The target was a DUF1893 domain-containing protein, or possibly one domain of it, from a Candidatus Bathyarchaeota archaeon.

Target sequence: MKDLKLAEQRLKEKNFNLLIVKDGETIFATKSQGIRGLLQAIEKIGKQLRGSSVADRIVGRAAALLCAYFKASSVFAVTLSEEGEKMLKENEISYRFENRVPNILNYKRTDICPFEKHVMKLTKPEEAYEKLKSFIDSQN

The site centred on the target's strand from Glu25 to Thr30. Around it lay the helical residues Lys14, Glu43, Lys44, Ile45 and Gln48 and the loop residues Phe16 and Lys31. The binder was a nanobody that engaged this surface with all three CDR loops and part of its framework.

Starting nanobody: QVQLVESGGGLVQVGGSLRLSCVVSGSDFALYMVGWYRQAPGKRREMVADILFDGDTLYAGSVKGRFTISRDNAKKTSYLQMNNVKPEDTGVYYCRLVDRGTYWGQGTQVTVSS

Folding the sequences together gives this model.
């Protein structure tokens, strides 16, 4: 859709990690790493996220479940994991990607990303949101 | 209630400069993205610049290098510095705030004359 193409374009032009478009306009963007950006978007703009088009550099299971939580219309991922794709499909979110990988790794590339571990067995978007938010809150 | 009031529009010569201001009330301004859009007669409204809560910026290709968006959180104000203006910069400039909704100002006219 036009919104998803716009989100992809703007994500790449300034090296954002996350950029969200709705009704032809950017409503959120950040260079924050990991799923912290999606949690920030949910907290700051809430229900305006419903039906939005999300461009994200890295989409795993956690990011896909958060997109399902706020009912995104579509997702573009520079890198999409197998579990991320599964969750997007199961939640009927349209998507495109550039690269597909088995897993999203931690910063040092020594293990699976901690956020991915936290949602490994979850299928319900609401539960994923609560777990991920609790995990980030515990890090502070 | 969120209100946005633009000022600083007017007539400016080609190659000149103009500074637009947008004062925001009724919102926790520092937490949210603010932007400037413009609309020429008979054309669709287009993005000019956005400034995020953390200070990162986005610019339309047509204004990159010539326009600068900034914010002063203490004054709840966003600025658009327009330098080296061109005839195609003529239009109504709207300030935008994105919190849980999207809010627009009334607009300020910028007219670039030769």
């Amino acid at each position: 859709m036009k919104d998803l193409k716009l989100a992809e374009q703007r994500l790449k032009e300034k090296n954002f990690n996350l950029l969200i478009v709705k009704d032809g306009e950017t409503i959120f963007a950040t260079k924050s790493q990991g799923i912290r950006g999606l949690l920030q978007a949910i907290e700051k703009i809430g229900k305006q996220l419903r039906g939005s088009s999300v461009a994200d550099r890295i989409v795993g299971r956690a990011a896909a479940l958060l997109c399902a939580y706020f009912k995104a219309s579509s997702v573009f991922a520079v890198t999409l994991s197998e579990e991320g794709e599964k969750m997007l499909k199961e939640n009927e979110i349209s998507y495109r990607f550039e690269n597909r990988v088995p897993n999203i790794l931690n910063y040092k590339r020594t293990d699976i990303c901690p956020f991915e571990k936290h949602v490994m067995k979850l299928t319900k978007p609401e539960e994923a949101y609560e777990k991920l938010k609790s995990f980030i809150d515990s890090q502070n | 209630q969120v209100q946005l009031v633009e000022s600083g529009g007017g007539l400016v010569q080609v190659g000149g400069s103009l500074r637009l201001s947008c004062v925001v009330s009724g919102s926790d301004f520092a937490l949210y993205m603010v932007g400037w859009y413009r609309q020429a007669p008979g054309k669709r409204r287009e993005m000019v610049a956005d400034i995020l809560f953390d200070g990162d910026t986005l610019y339309a290709g047509s204004v990159k290098g010539r326009f600068t968006i900034s914010r002063d959180n203490a004054k709840k104000t966003s600025y658009l510095q327009m330098n080296n203006v061109k005839p195609e910069d003529t239009g109504v400039y709207y300030c935008r705030l994105v919190d849980r909704g999207t809010y627009w100002g009334q607009g300020t006219q910028v007219t670039v004359s030769s």

Numbering is sequential along each chain and follows no antibody scheme. All structures and binding outcomes here are computed predictions, with no measurements behind them. Each variant was built from, and compared with, the best design so far, called the incumbent.

## Arg100Phe

Arg100Phe, in CDR3, was predicted to bind far more weakly. The arginine had hydrogen-bonded to the backbone of target Glu43 and rested against Ile45. A phenyl ring cannot donate that bond, which may explain why no reliable complex emerged.

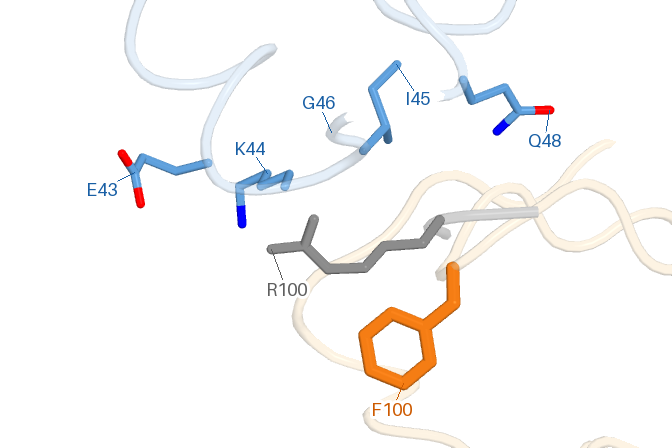
Arg100Phe overlaid on the earlier pose near target Glu43, Lys44 and Ile45, with the old side chain gray, the new one orange and target residues blue. Dashes in these pictures mark polar contacts in a single prediction; only those that persist from model to model count as bonds in the text.

## Leu31Lys + Phe53Leu

Leu31Lys + Phe53Leu was predicted to impair binding severely. In CDR1, the backbone of Leu31 had bonded to target Lys44, while Phe53 in CDR2 lay against target Phe28 and Lys44. The variant's placement was uncertain. Repulsion between lysines is plausible, but neither substitution was tested alone.

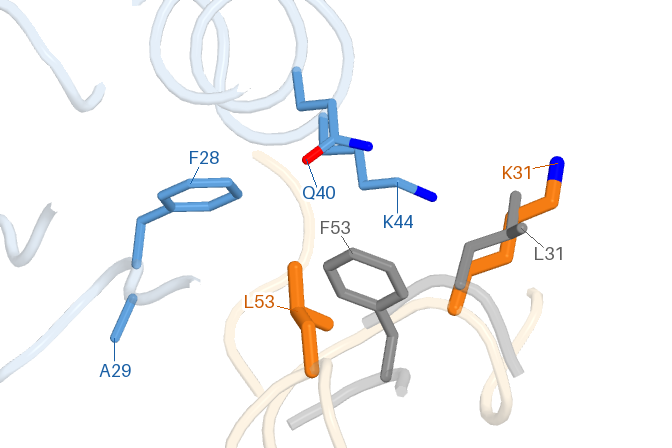
Leu31Lys + Phe53Leu beside target Phe28 and Lys44.

## Asp99Glu

With Asp99Glu in CDR3, the nanobody was predicted to bind more tightly. Both residues bonded to target Gln48 through their backbone, and binder Arg100 lost its packing against target Ile45, so the contacts did not explain the gain. This variant became the incumbent.

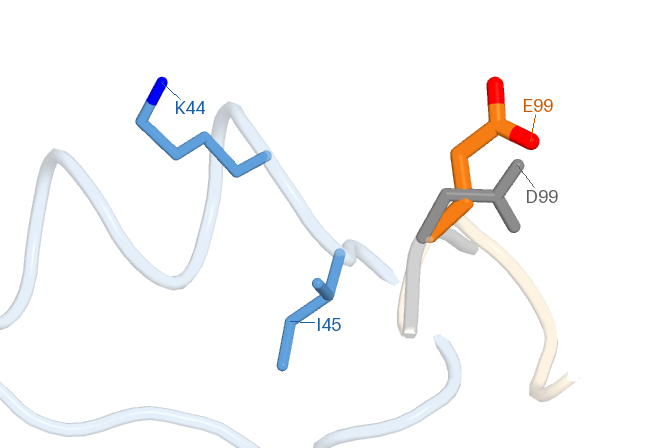
Asp99Glu near target Lys44 and Ile45.

## Asp56Trp

The CDR2 substitution Asp56Trp was predicted to impair binding greatly. Tryptophan still lay against target Phe16 and Lys31 but could not reproduce the aspartate's salt bridge to Lys31. Binder Thr57 also lost its backbone bond to target Lys14. Aromatic bulk apparently made a poor replacement for the charge pair.

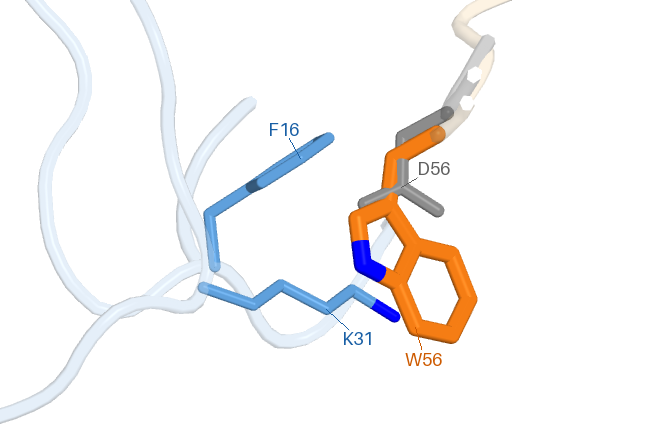
Asp56Trp beside target Phe16 and Lys31.

## Tyr32Ser

Tyr32Ser, in CDR1, was predicted to bind much more weakly. The tyrosine had leaned on target Lys44, whereas serine made no lasting contact. Binder Leu31 also lost its bond to Lys44, and binder Leu58 its packing on target Thr26, suggesting that the ring helped seat more than its own position.

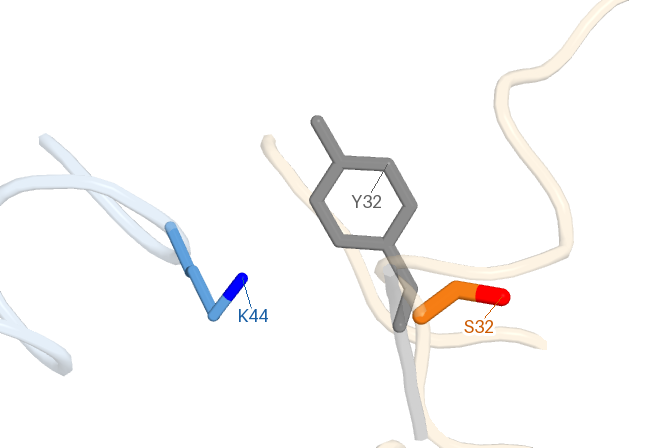
Tyr32Ser beside target Lys44.

## Thr102Ser

Thr102Ser removed just one methyl group from CDR3, yet was predicted to impair binding sharply. The hydrogen bond to target Gln48 survived, and binder Arg96 even gained packing against target Glu25. The contacts left the loss unexplained, though threonine's branching may have steadied the loop.

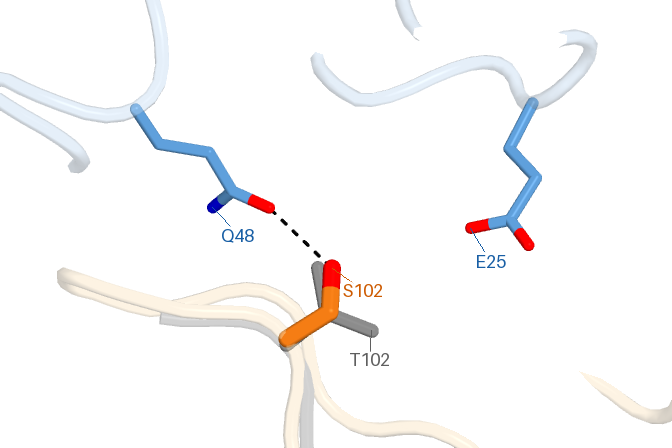
Thr102Ser with target Glu25 and Gln48.

## Leu31Ser + Val98Leu

The variant Leu31Ser + Val98Leu was predicted to bind far more weakly and could not be placed with confidence. Leu31 had supplied a backbone bond to target Lys44, and Val98 in CDR3 had nestled against target Ile27. Serine may have altered CDR1's shape, or the longer leucine may have crowded Ile27.

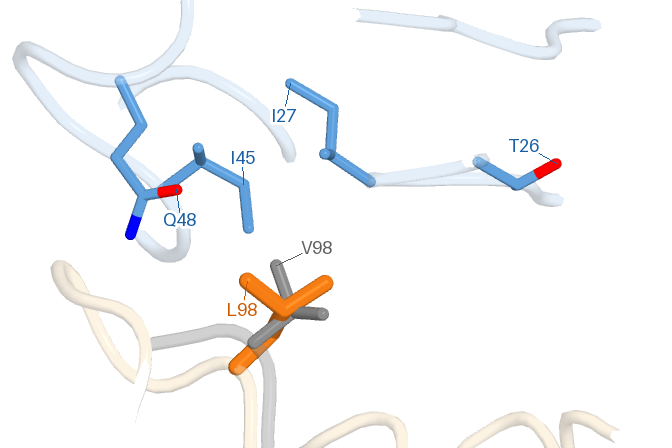
Val98Leu near target Thr26, Ile27 and Ile45.

## Leu52Ile + Gly101Ile

Together, Leu52Ile + Gly101Ile were predicted to improve binding. In CDR2, Ile52 kept the leucine's contacts with target Phe16 and Ala29; in CDR3, Ile101 only grazed target Gln48, as glycine had. Elsewhere, binder Leu58 gained packing against target Arg10, and binder Arg100 regained target Ile45. The benefit may therefore have been indirect, and both substitutions were carried forward.

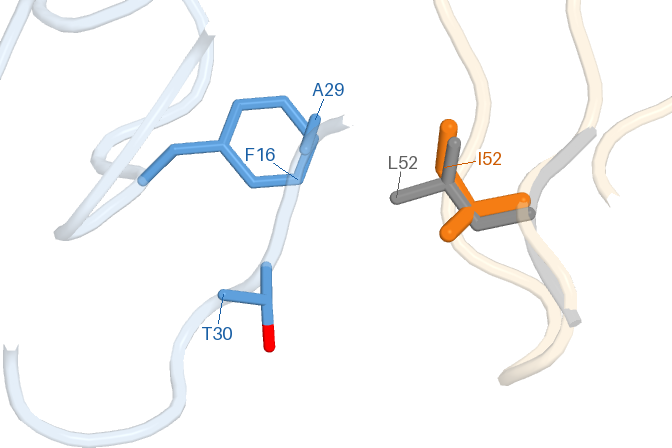
Leu52Ile beside target Phe16, Ala29 and Thr30.

## Ile52Thr + Phe53Ser

Ile52Thr + Phe53Ser was predicted to bind more tightly. Thr52 kept target Ala29 but gave up Phe16, while Ser53 lost the ring's packing on target Phe28 and merely brushed Lys44. These reduced contacts did not account for the gain, although they suggested that neither large side chain was essential. The pair joined the incumbent.

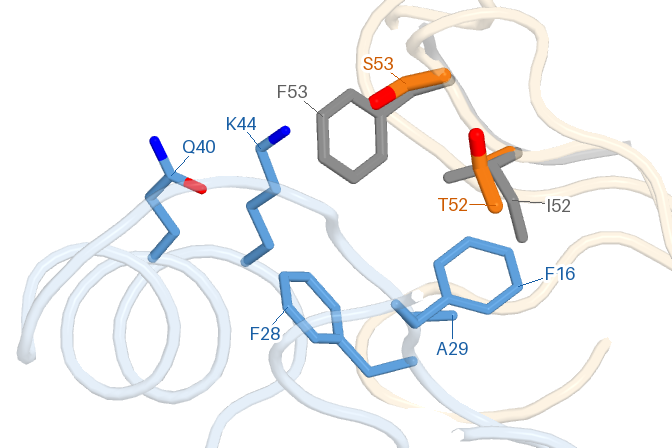
Ile52Thr + Phe53Ser with target Phe16, Phe28, Ala29 and Lys44.

## Asp56Ser + Leu58Ile

The CDR2 pair Asp56Ser + Leu58Ile was predicted to impair binding. Ser56 retained target Phe16 but lost Lys31 and the salt bridge. Leu58 had spanned target Arg10, Phe16 and Thr26, whereas isoleucine, branching closer to the backbone, reached only Phe16. Either loss could have been responsible.

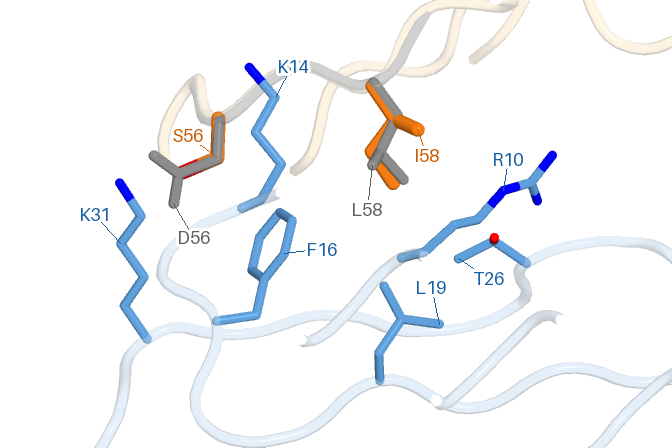
Asp56Ser + Leu58Ile with target Arg10, Phe16, Thr26 and Lys31.

## Asp50Glu + Ile101Leu

Though chemically conservative, Asp50Glu + Ile101Leu was predicted to bind much more weakly. Before and after, position 50 in CDR2 only skimmed target Thr26, and position 101 only skimmed target Gln48. These contacts offered no explanation.

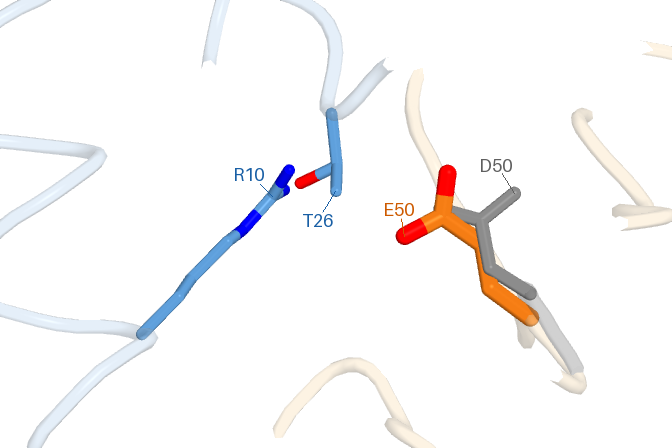
Asp50Glu near target Arg10 and Thr26.

## Asp56Ala

Asp56Ala was predicted to impair binding heavily. Alanine touched target Phe16 but lost Lys31, and binder Lys64 came close to the similarly charged target Lys14. With bulky and small neutral residues alike faring poorly, the salt bridge looked like the important feature. Why the earlier serine-containing pair suffered less was unclear.

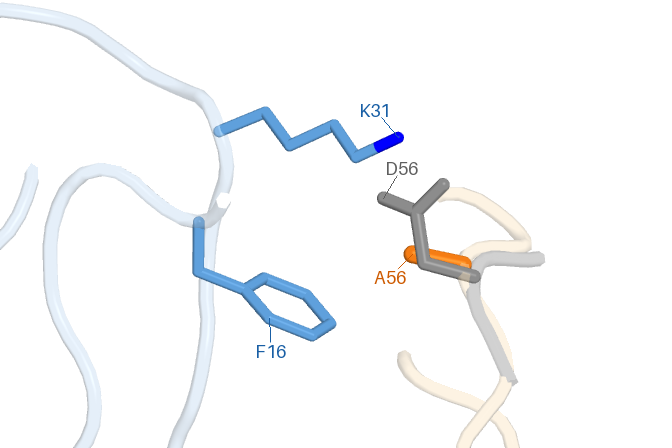
Asp56Ala beside target Phe16 and Lys31.

## Leu58Lys

With Leu58Lys, the nanobody was predicted to bind far more weakly, and no dependable pose was found. Leucine had covered target Arg10, Phe16 and Thr26. A positive charge probably suited this patch poorly, given the nearby target Arg10 and Lys14.

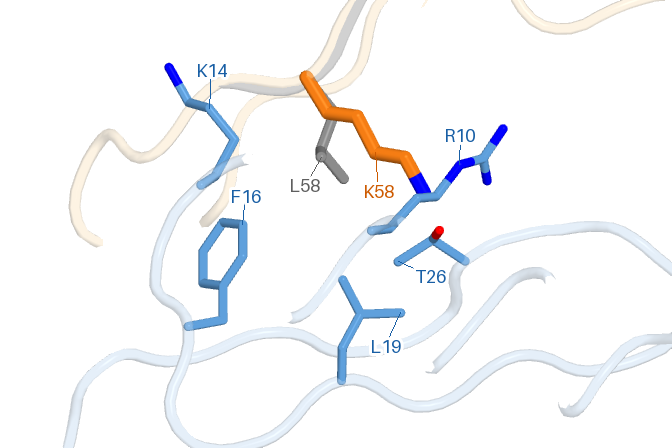
Leu58Lys overlaid on the earlier pose near target Arg10, Lys14, Phe16 and Thr26.

## Ile101Thr

Ile101Thr was predicted to leave binding essentially unchanged. Both residues made only glancing contact with target Gln48, so this position seemed not to need a hydrophobic side chain. The incumbent kept Ile101.

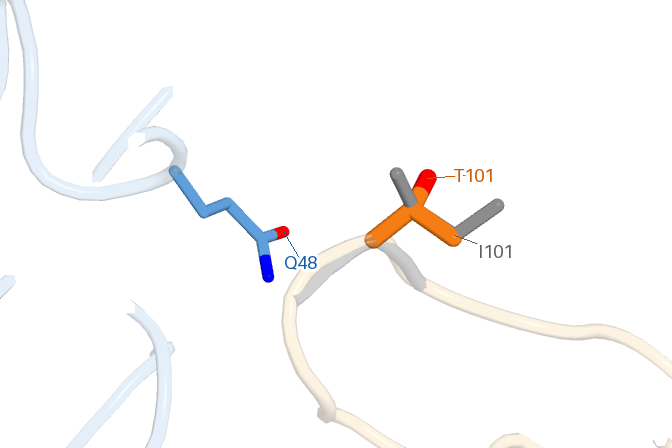
Ile101Thr near target Gln48.

## Val98Tyr + Thr102Gln

Val98Tyr + Thr102Gln was predicted to impair binding severely. Val98 had fitted against target Ile27, and Thr102 had hydrogen-bonded to target Gln48. Both replacements were larger and may have crowded CDR3, but the modelled complex was too uncertain to show this.

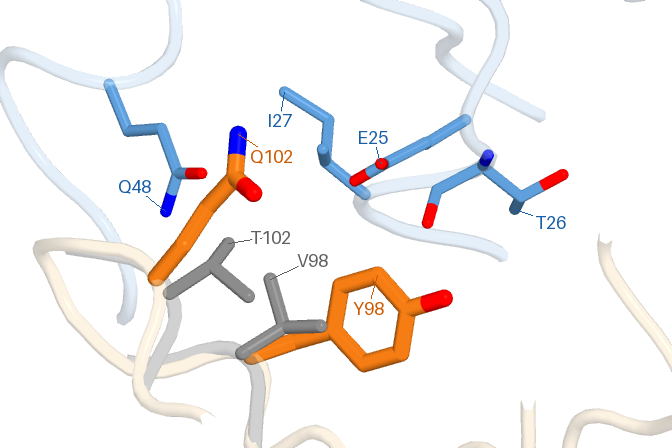
Val98Tyr + Thr102Gln overlaid on the earlier pose near target Ile27 and Gln48.

## Arg100Pro + Ile101Phe

The adjacent substitutions Arg100Pro + Ile101Phe were predicted to bind much more weakly, without a credible pose. Proline removed the arginine that had reached target Glu43 and Ile45, and phenylalanine added bulk at the margin near target Gln48. The result echoed Arg100Phe, although either substitution could have contributed.

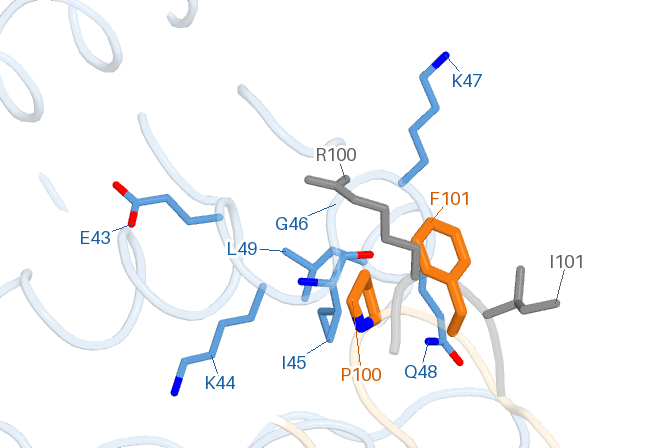
Arg100Pro + Ile101Phe overlaid on the earlier pose near target Glu43, Ile45 and Gln48.

## Asp50Phe + Asp56Glu

Asp50Phe + Asp56Glu was predicted to impair binding greatly and gave no trustworthy complex. Asp50 had scarcely met target Thr26, while Asp56 had paired with target Lys31. Glutamate preserved the charge at a longer reach, but the accompanying phenylalanine left open whether it could serve.

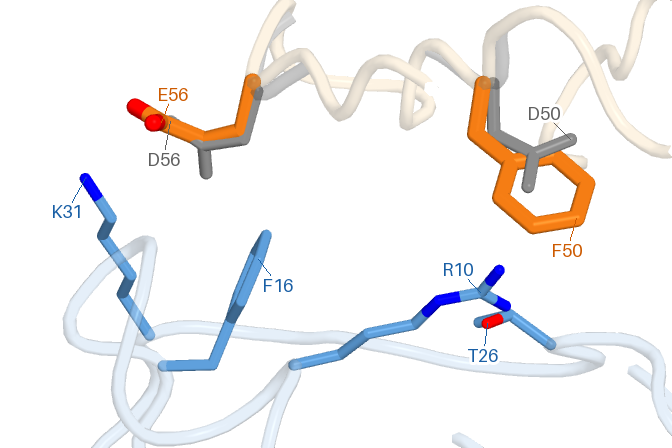
Asp50Phe + Asp56Glu overlaid on the earlier pose near target Thr26 and Lys31.

## Thr57Ile + Arg96Lys

The variant Thr57Ile + Arg96Lys was predicted to bind far more weakly. In CDR2, Ile57 lost the threonine's backbone bond to target Lys14, which binder Lys64 again approached. In CDR3, Lys96 kept the bond to the backbone of target Thr26 but lost the salt bridge to Glu25. Arginine's broad guanidinium group may be needed to serve both partners, though this substitution was not isolated.

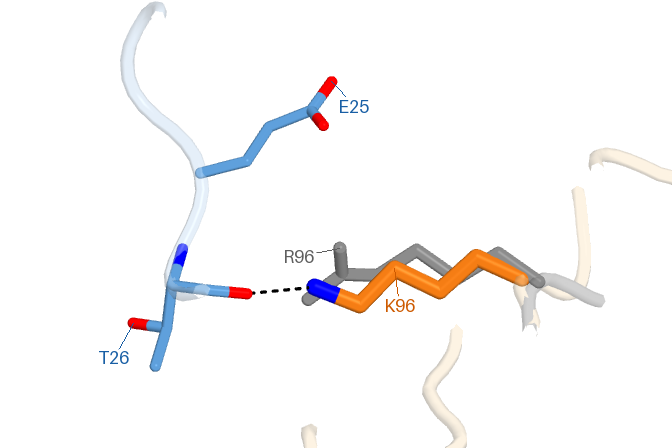
Arg96Lys with target Glu25 and Thr26.

## What the predictions favored

The best design was the incumbent established by Ile52Thr + Phe53Ser. It differed from the start by Leu52Thr + Phe53Ser + Asp99Glu + Gly101Ile and was predicted to bind far more tightly, with a confidently modelled interface.

Final nanobody: QVQLVESGGGLVQVGGSLRLSCVVSGSDFALYMVGWYRQAPGKRREMVADITSDGDTLYAGSVKGRFTISRDNAKKTSYLQMNNVKPEDTGVYYCRLVERITYWGQGTQVTVSS

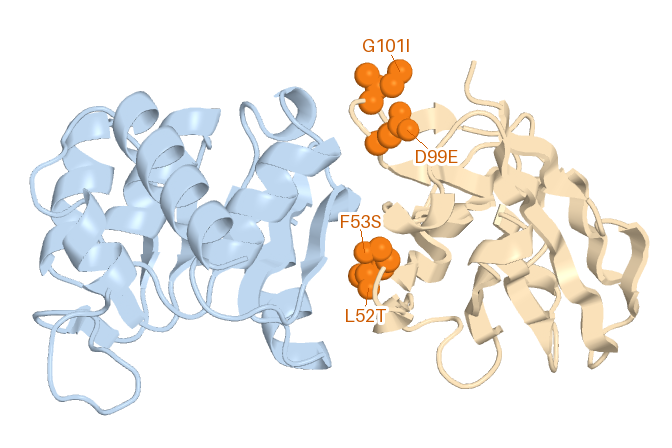
The final complex, with the target pale blue, the binder pale orange and side chains that differ from the start shown as orange spheres.

Single substitutions gave the clearest guidance. The predictions favored an acidic Asp56 opposite target Lys31, a nonpolar Leu58 across target Arg10, Phe16 and Thr26, and an aromatic Tyr32 against target Lys44. In CDR3 they favored Arg100 reaching target Glu43 and Ile45, threonine over serine at 102 beside target Gln48, and glutamate over aspartate at 99.

Paired substitutions argued more tentatively for keeping Arg96 at target Glu25 and Thr26, a compact Val98 on target Ile27, Thr57 at target Lys14, Leu31 at target Lys44, and Asp50. Binder Met33, on target Thr26 and Ile27, and framework Tyr37 and Trp104, on target Glu25, also supported the interface but were never varied.

Small polar residues were favored as a pair at binder positions 52 and 53, and position 101 accepted isoleucine or threonine. The predictions warned against neutralizing Asp56, placing a positive charge at 58, stripping the ring from Tyr32, removing Arg100, or enlarging positions 98 and 102 together.